Side-chain changes in a nanobody designed against a GADD45 alpha-like protein

The target is the growth arrest and DNA damage-inducible protein GADD45 alpha-like, from Cecidomyiini.

Target sequence: MVATNYLSEAKKPMVSIGHKIRAALWCAQVERRLIIGLNEAVKMLSKAPNNSLFCILAPANGDTSTHIQEVLLEAYCYENDIYIIKVDAAEKLTRILGTRRPESCCLIQKSVINAADITAIEGELIDYCEEIWNEPNETPIDLP

Starting nanobody, numbered sequentially along the chain: EVQLVESGGGLVQAGGSLRLSCVASGISSSLFGMAWYRQPPGNERDWVATISRLKTRYADSVKGRFTVSRDNAKNTLYLQMNSLEPEDTATYYCWDNYRKIWGQGTLVTVSS

A model of the two together, with the target as the first chain:
């Protein structure tokens, strides 16, 4: 199945998943649809999980409390149809978000104007997330 | 704990139709990333159809004859099977790809 498609697919876009994540983050930031920070994300999901579409999670070099919050966050996402995207470095995520404080987590919220409205980039990320569910290992995505 | 229970299988004549159901319990949200698989007698399990958030996909052997759908209010995934052929005879399984959970299966027998 896989081998027969590689030649016919040669004209597909060359933009990496990491660049698509960055574009989605920038778009959501402009539209004020980001929840930034691990504590902030856990709070948001405990109150209104249906408003969130993606959870971007980078490895945190944190203590036991941080680990517990990460486990809780992932459980909320698992239960509430929120796509978890694991990325390779918190410092890259911080740079993309433009925050002064290091950040290992943010939520991309659904559009407040039209909750059913999925951008083209967001649709591509959804397809990617659902495809990697078939794979035995999750490799963090390289952010630019 | 999430559990998936299939039903609607049975004996049907070639050319006939059946609708399978997969009821999910323990889920508080919509049913996305779900799939139907089938295991013909004496064979390995084969992918049939997937329903994702934005679209549906089908194996070539069932495209145009089978339709997957969902009713999130009832926590139920459906497989509408039309124009059935004897080669569609199999145990059909519901699969939650995100949670890695199988249902118990429901047997479909298509007689010639």
């Amino acid at each position: 199945m896989v081998a027969t498609n590689y030649l016919s697919e040669a004209k597909k876009p060359m933009v990496s998943i990491g660049h698509k994540i960055r574009a989605a983050l920038w778009c959501a930031q402009v539209e004020r649809r980001l929840i930034i920070g691990l504590n902030e994300a856990v709070k948001m999901l405990s109150k209104a999980p249906n408003n969130s579409l993606f959870c971007i999670l980078a490895p945190a070099n944190g203590d036991t409390s941080t680990h517990i919050q990460e486990v809780l966050l992932e459980a909320y996402c698992y239960e509430n149809d929120i796509y978890i995207i694991k990325v390779d470095a918190a410092e890259k995520l911080t740079r993309i978000l433009g925050t002064r404080r290091p950040e290992s987590c943010c939520l991309i919220q659904k559009s407040v104007i039209n909750a059913a409205d999925i951008t083209a980039i967001e649709g591509e990320l959804i397809d990617y997330c659902e495809e990697i569910w078939n794979e035995p290992n999750e490799t963090p995505i390289d952010l630019p | 704990e999430v559990q998936l229970v299939e039903s609607g299988g049975g004996l049907v004549q070639a050319g006939g139709s059946l609708r399978l159901s997969c009821v999910a319990s323990g889920i508080s949200s919509s049913l996305f990333g779900m799939a139907w698989y089938r295991q013909p007698p004496g064979n390995e399990r084969d992918w049939v159809a997937t329903i994702s958030r934005l679209k549906t996909r089908y194996a070539d052997s069932v495209k145009g004859r089978f339709t997957v759908s969902r009713d999130n209010a009832k926590n139920t995934l459906y497989l509408q099977m039309n124009s059935l052929e004897p080669e569609d005879t199999a145990t059909y399984y519901c699969w939650d790809n995100y949670r890695k959970i199988w249902g118990q299966g429901t047997l479909v027998t298509v007689s010639s």

All structures and binding effects described here are predicted by computation, and none has been measured.

The first mutant has phenylalanine in place of Leu54, in the binder's CDR2 loop, and its predicted affinity falls below that of the starting design. Leucine rests against the target's Ile126, whereas the mutant cannot be placed reliably on the target. The larger, rigid ring may fit poorly in this arrangement. The starting sequence remains the working design.

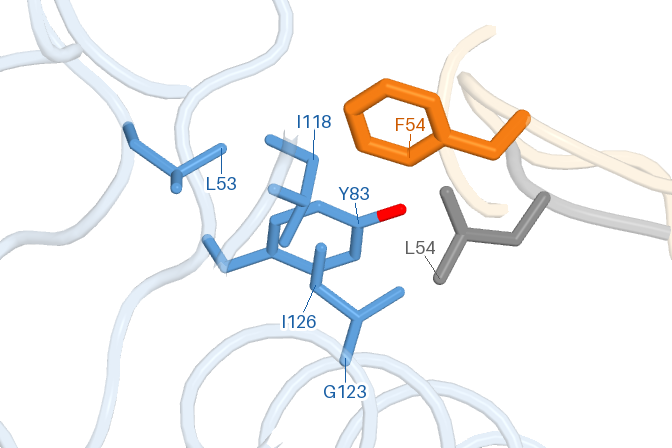
Phenylalanine (orange) in place of Leu54 (gray), with target residues including Tyr83, Ile118 and Ile126 in blue. These views use one predicted model apiece and draw its polar contacts as dashes; only those that persist from model to model count as bonds in the text.

With two changes in CDR3, glycine in place of Asn97 and lysine in place of Tyr98, the modelled complex is more stable. Position 97 gives up its packing on the target's Trp133 and its hydrogen bond to Asn134, while position 98 keeps contact with Trp133 but leaves Tyr78. The binder's Arg99 loses its hydrogen bond to the Tyr78 backbone, but Trp95 gains one to Asn134, and Lys100 one to the backbone of the target's Glu135. The loop may settle more favorably, although neither change can be credited alone. Both enter the working design.

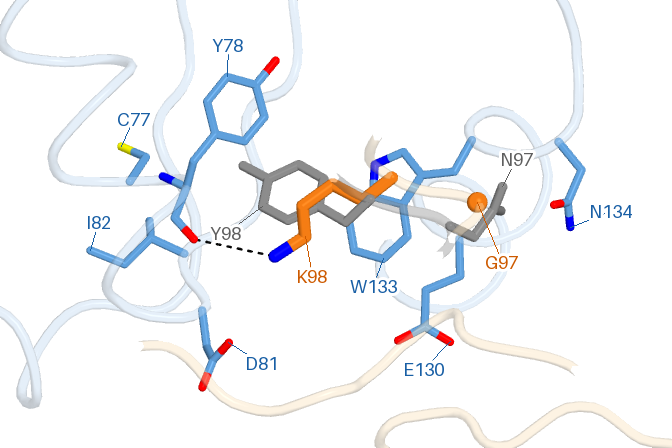
Glycine in place of Asn97 and lysine in place of Tyr98, with the target's Tyr78, Asp81, Trp133 and Asn134.

Serine in place of Arg53, together with isoleucine in place of Arg57, both in CDR2, is predicted to make a far poorer binder. Arg53 lies against the target's Tyr83 and Ile126 and hydrogen-bonds to the Asp81 backbone, while Arg57 only grazes Glu131. No convincing binding mode emerges for the mutant. Loss of bulk at position 53 is a plausible cause, but the two changes cannot be separated, and neither is kept.

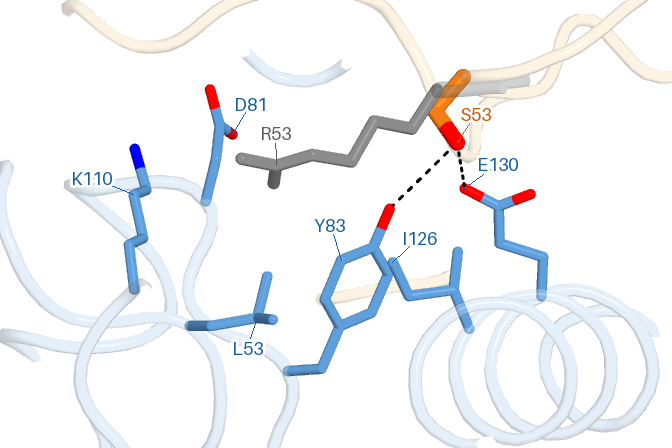
Serine in place of Arg53, with the target's Asp81, Tyr83, Lys110, Ile126 and Glu130.

Modelled on the target, the mutant with arginine in place of Lys55 seems to bind about as well as the working design. Either CDR2 side chain forms a salt bridge with the target's Asp127, suggesting that the two positive groups serve equally here. Lysine stays.

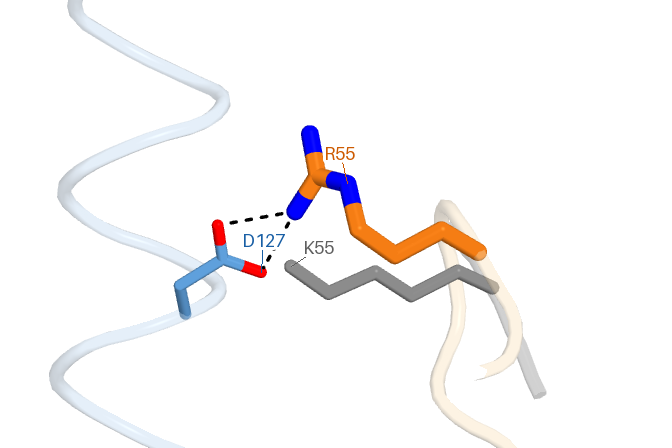
Arginine in place of Lys55, with the target's Asp127.

With glutamate in place of Lys98, computed affinity sinks far below that of the working design. Lysine lies against the target's Trp133, but the mutant has no dependable placement. The charge reversal probably brings repulsion from the target's nearby Asp81, and lysine is retained.

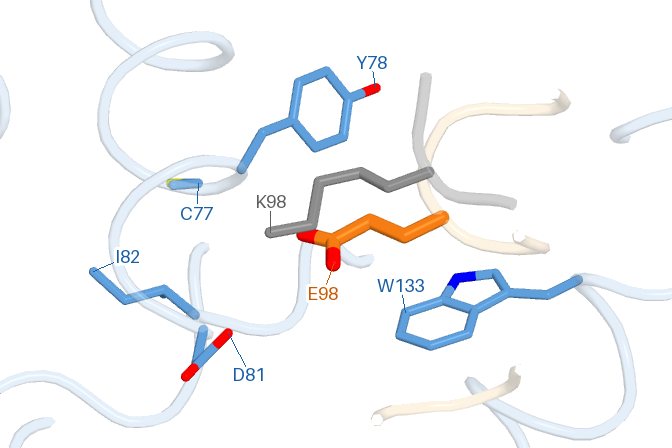
Glutamate in place of Lys98, with the target's Tyr78, Asp81 and Trp133.

Phenylalanine in place of Arg53 gives a complex predicted to be more stable. Arginine contacts the target's Asp81, Tyr83 and Ile126, but holds its positive charge near that of Lys110. Phenylalanine instead nestles against Ile118, Gly123 and Ile126, and its backbone hydrogen-bonds to Asp127 as well as Glu130. The binder's Ser52 switches its hydrogen bond from Glu130 to Asp127 and its Phe32 meets Glu130, while its Ser30 loses a bond to Asp81 and its Leu54 leaves Ile126. Covering a nonpolar patch and relieving repulsion probably outweigh these losses. Phe53 joins the working design.

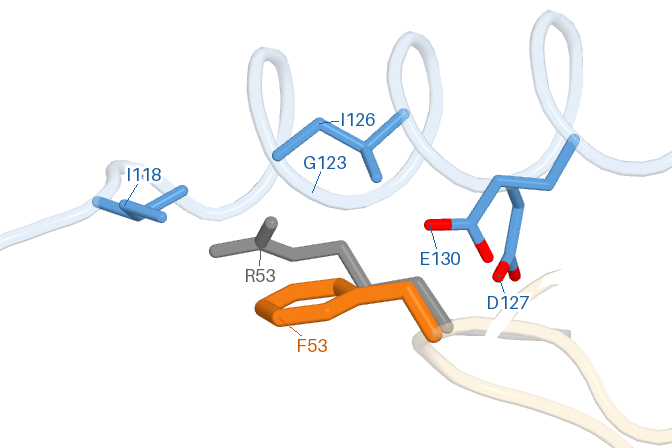
Phenylalanine in place of Arg53, with the earlier binder superimposed on the new pose, beside the target's Ile118, Gly123, Ile126, Asp127 and Glu130.

Leucine in place of Phe32, in CDR1, is expected to make the nanobody a better binder. In the working design the ring leans on the target's Glu130, whereas leucine contacts Asp81 and Trp133. A smaller, more flexible hydrophobic side chain may fit more easily beside the tryptophan. The change is carried forward.

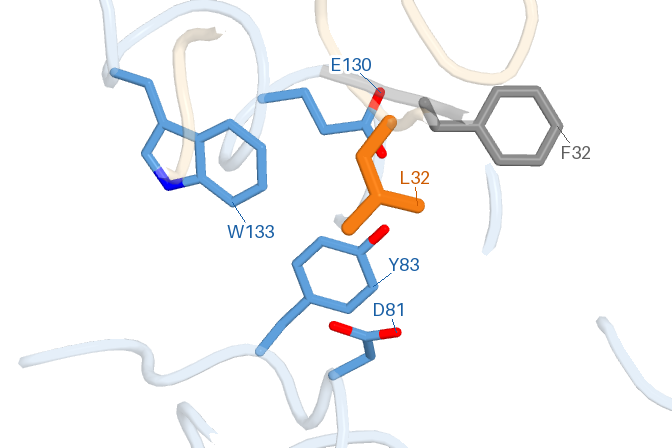
Leucine in place of Phe32, with the target's Asp81, Tyr83, Glu130 and Trp133.

The mutant with asparagine in place of Arg57 and valine in place of Gly97 appears in the model to be a much weaker binder. By this stage Arg57 forms a salt bridge with the target's Glu131, and Gly97 just brushes Trp133. The mutant yields no trustworthy complex. Neutral asparagine cannot keep the salt bridge, and valine may crowd or stiffen CDR3, so either could be responsible. Both are set aside.

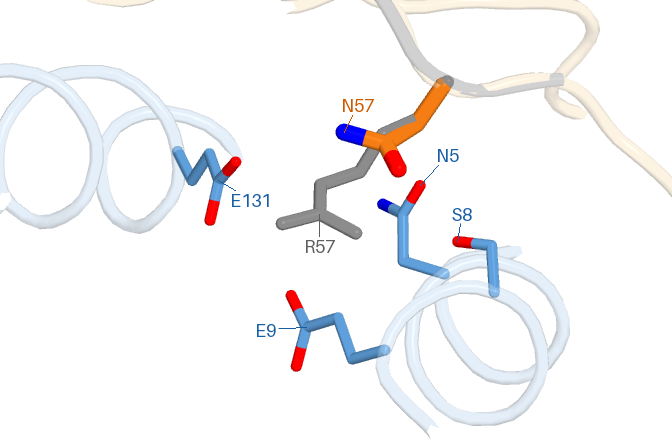
Asparagine in place of Arg57, superimposed on the earlier design's pose, with the target's Asn5, Ser8, Glu9 and Glu131.

Phenylalanine in place of Leu54 is tried again in the present working design, and predicted affinity stays about level. Leucine now lies against the target's Gly123 and Asp127, with a backbone hydrogen bond to the latter, and phenylalanine does the same. The binder's Ser52 gains contact with Glu130, while Phe53 loses Gly123. The contrast with the first mutant suggests that the cost of a change depends on how its loop sits. Leucine remains.

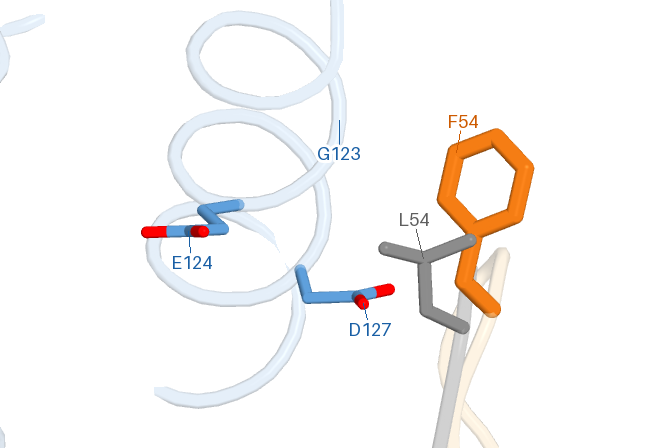
Phenylalanine in place of Leu54, with the target's Gly123, Glu124 and Asp127.

With lysine in place of Ser52, in CDR2, the computed complex is far less stable. Serine sits against the target's Asp127 and hydrogen-bonds to it, whereas the mutant has no well-defined docking. A positive charge might seem suited to this acidic surface, but there is probably no room for so long a side chain. Serine is kept.

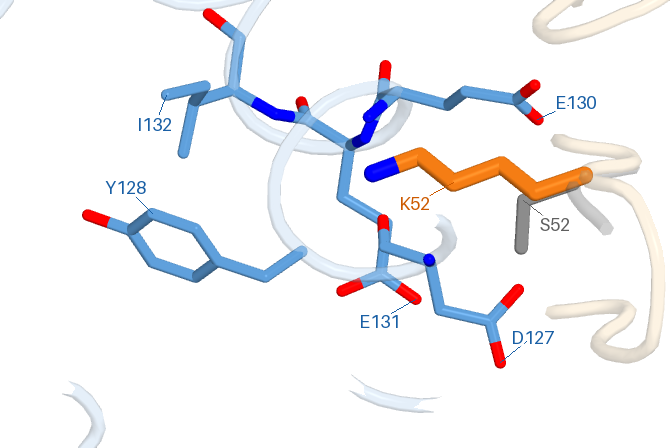
Lysine in place of Ser52, superimposed on the earlier design's pose, with the target's Asp127, Glu130 and Glu131.

Relative to the working design, glutamate in place of Leu32 is predicted to make a poorer binder. Contact with the target's Trp133 survives, but where leucine rests against Asp81, glutamate brings a second negative charge close. Repulsion is the likely explanation, and leucine stays.

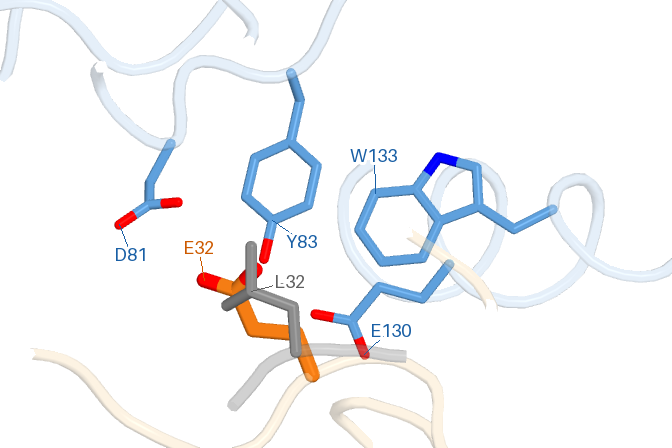
Glutamate in place of Leu32, with the target's Asp81, Tyr83, Glu130 and Trp133.

The mutant with alanine in place of Ser52 and arginine in place of Lys98 seems, as modelled, to bind more weakly. Alanine still touches the target's Asp127 but lacks the hydroxyl to hydrogen-bond with it. Lys98 by now lies against the target's Tyr78 and Trp133, forms a salt bridge with Asp81 and hydrogen-bonds to the Tyr78 backbone, and arginine preserves all but that hydrogen bond. The binder also shifts on the target. Either lost bond could contribute, and neither change is adopted.

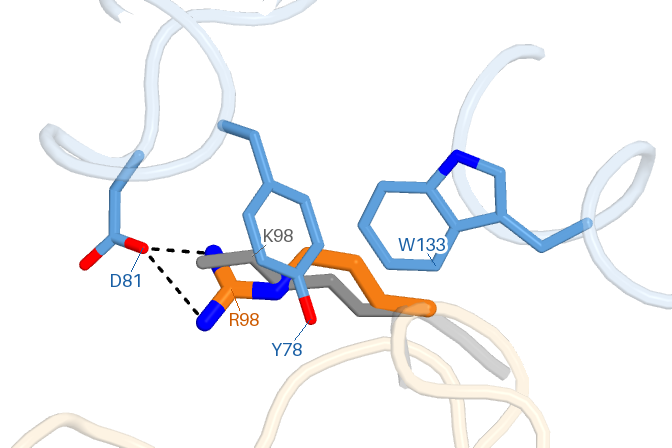
Arginine in place of Lys98, with the target's Tyr78, Asp81 and Trp133.

With valine in place of Gly33, in CDR1, expected affinity drops far below that of the working design. The glycine backbone hydrogen-bonds to the target's Glu130, and the mutant finds no reliable position. So close an approach probably leaves no space for a branched side chain. Glycine is retained.

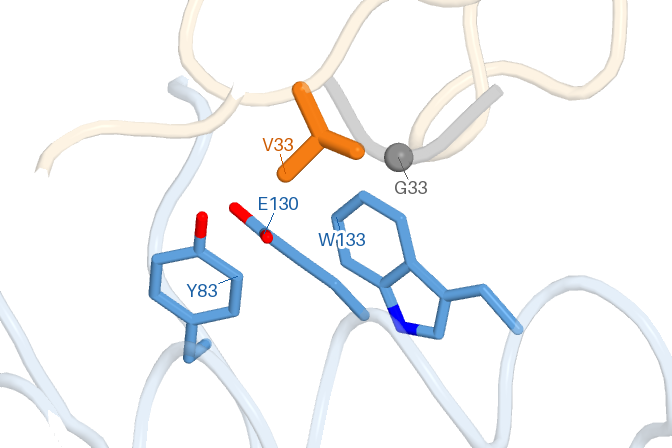
Valine in place of Gly33, with the target's Tyr83, Glu130 and Trp133.

Valine in place of Ser52 leaves the predicted complex much less stable. Valine cannot reproduce serine's hydrogen bond to the target's Asp127, and no credible bound arrangement is found. Because the alanine-containing mutant still docks while those with lysine and valine do not do so reliably, size appears to matter here in addition to the hydroxyl. The working design is unchanged.

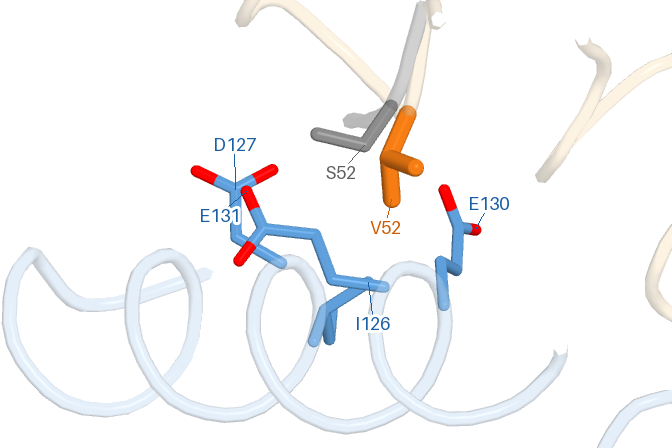
Valine in place of Ser52, superimposed on the earlier design's pose, with the target's Ile126, Asp127, Glu130 and Glu131.

Methionine in place of Leu54 is computed to make the nanobody a better binder. It keeps the contact with the target's Gly123 and the backbone hydrogen bond to Asp127, but its side chain lies against Glu124 rather than Asp127. An unbranched, flexible chain may follow the helix surface better than leucine or phenylalanine can. The change is kept.

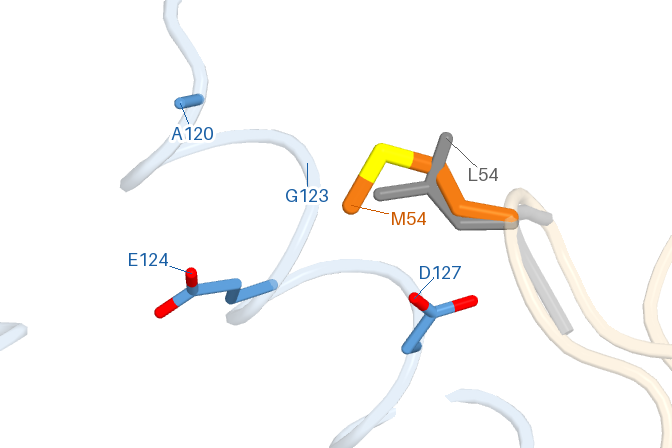
Methionine in place of Leu54, with the target's Ala120, Gly123, Glu124 and Asp127.

The best design overall thus carries Leu32, Phe53, Met54, Gly97 and Lys98. It is predicted to bind far better than the starting nanobody, and its interface is modelled with confidence.

Final sequence: EVQLVESGGGLVQAGGSLRLSCVASGISSSLLGMAWYRQPPGNERDWVATISFMKTRYADSVKGRFTVSRDNAKNTLYLQMNSLEPEDTATYYCWDGKRKIWGQGTLVTVSS

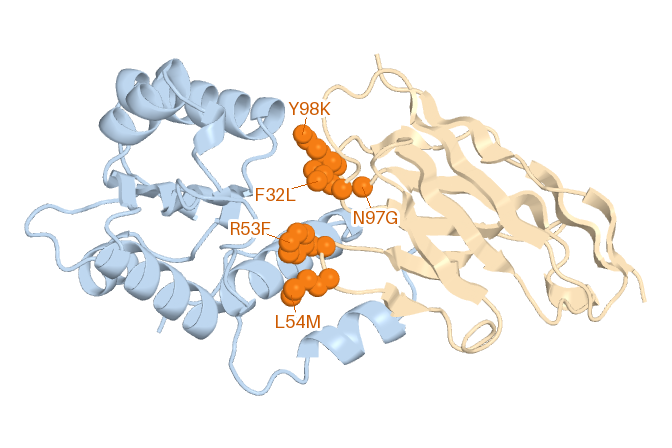
The whole final complex, with the target pale blue, the binder pale orange and the side chains that differ from the start as orange spheres.

The predictions favor a binder whose CDR2 lies close along the target helix that runs through Gly123, Asp127 and Glu131. This calls for a small hydrogen-bonding serine at position 52, an aromatic ring at 53 against the target's Ile118 and Ile126, and a flexible nonpolar side chain at 54. Backbone hydrogen bonds from binder positions 33, 53 and 54 engage Asp127 and Glu130, with glycine favored at 33. Lysine or arginine serves at 55, and the binder's Arg57 pairs with Glu131 and touches Tyr6.

Around the target's Tyr78, Asp81 and Trp133, the predictions favor leucine at binder position 32 and lysine at 98, whose hydrocarbon stem suits the aromatic rings and whose charge complements the aspartate. Glycine at 97 accompanies that lysine, though its own contribution is not isolated. The binder's Ser29, Trp47, Trp95 and Lys100 add contacts whose importance is untested. The features to avoid are negative charge at positions 32 and 98, added bulk at 33 and 52, and probably a small side chain at 53.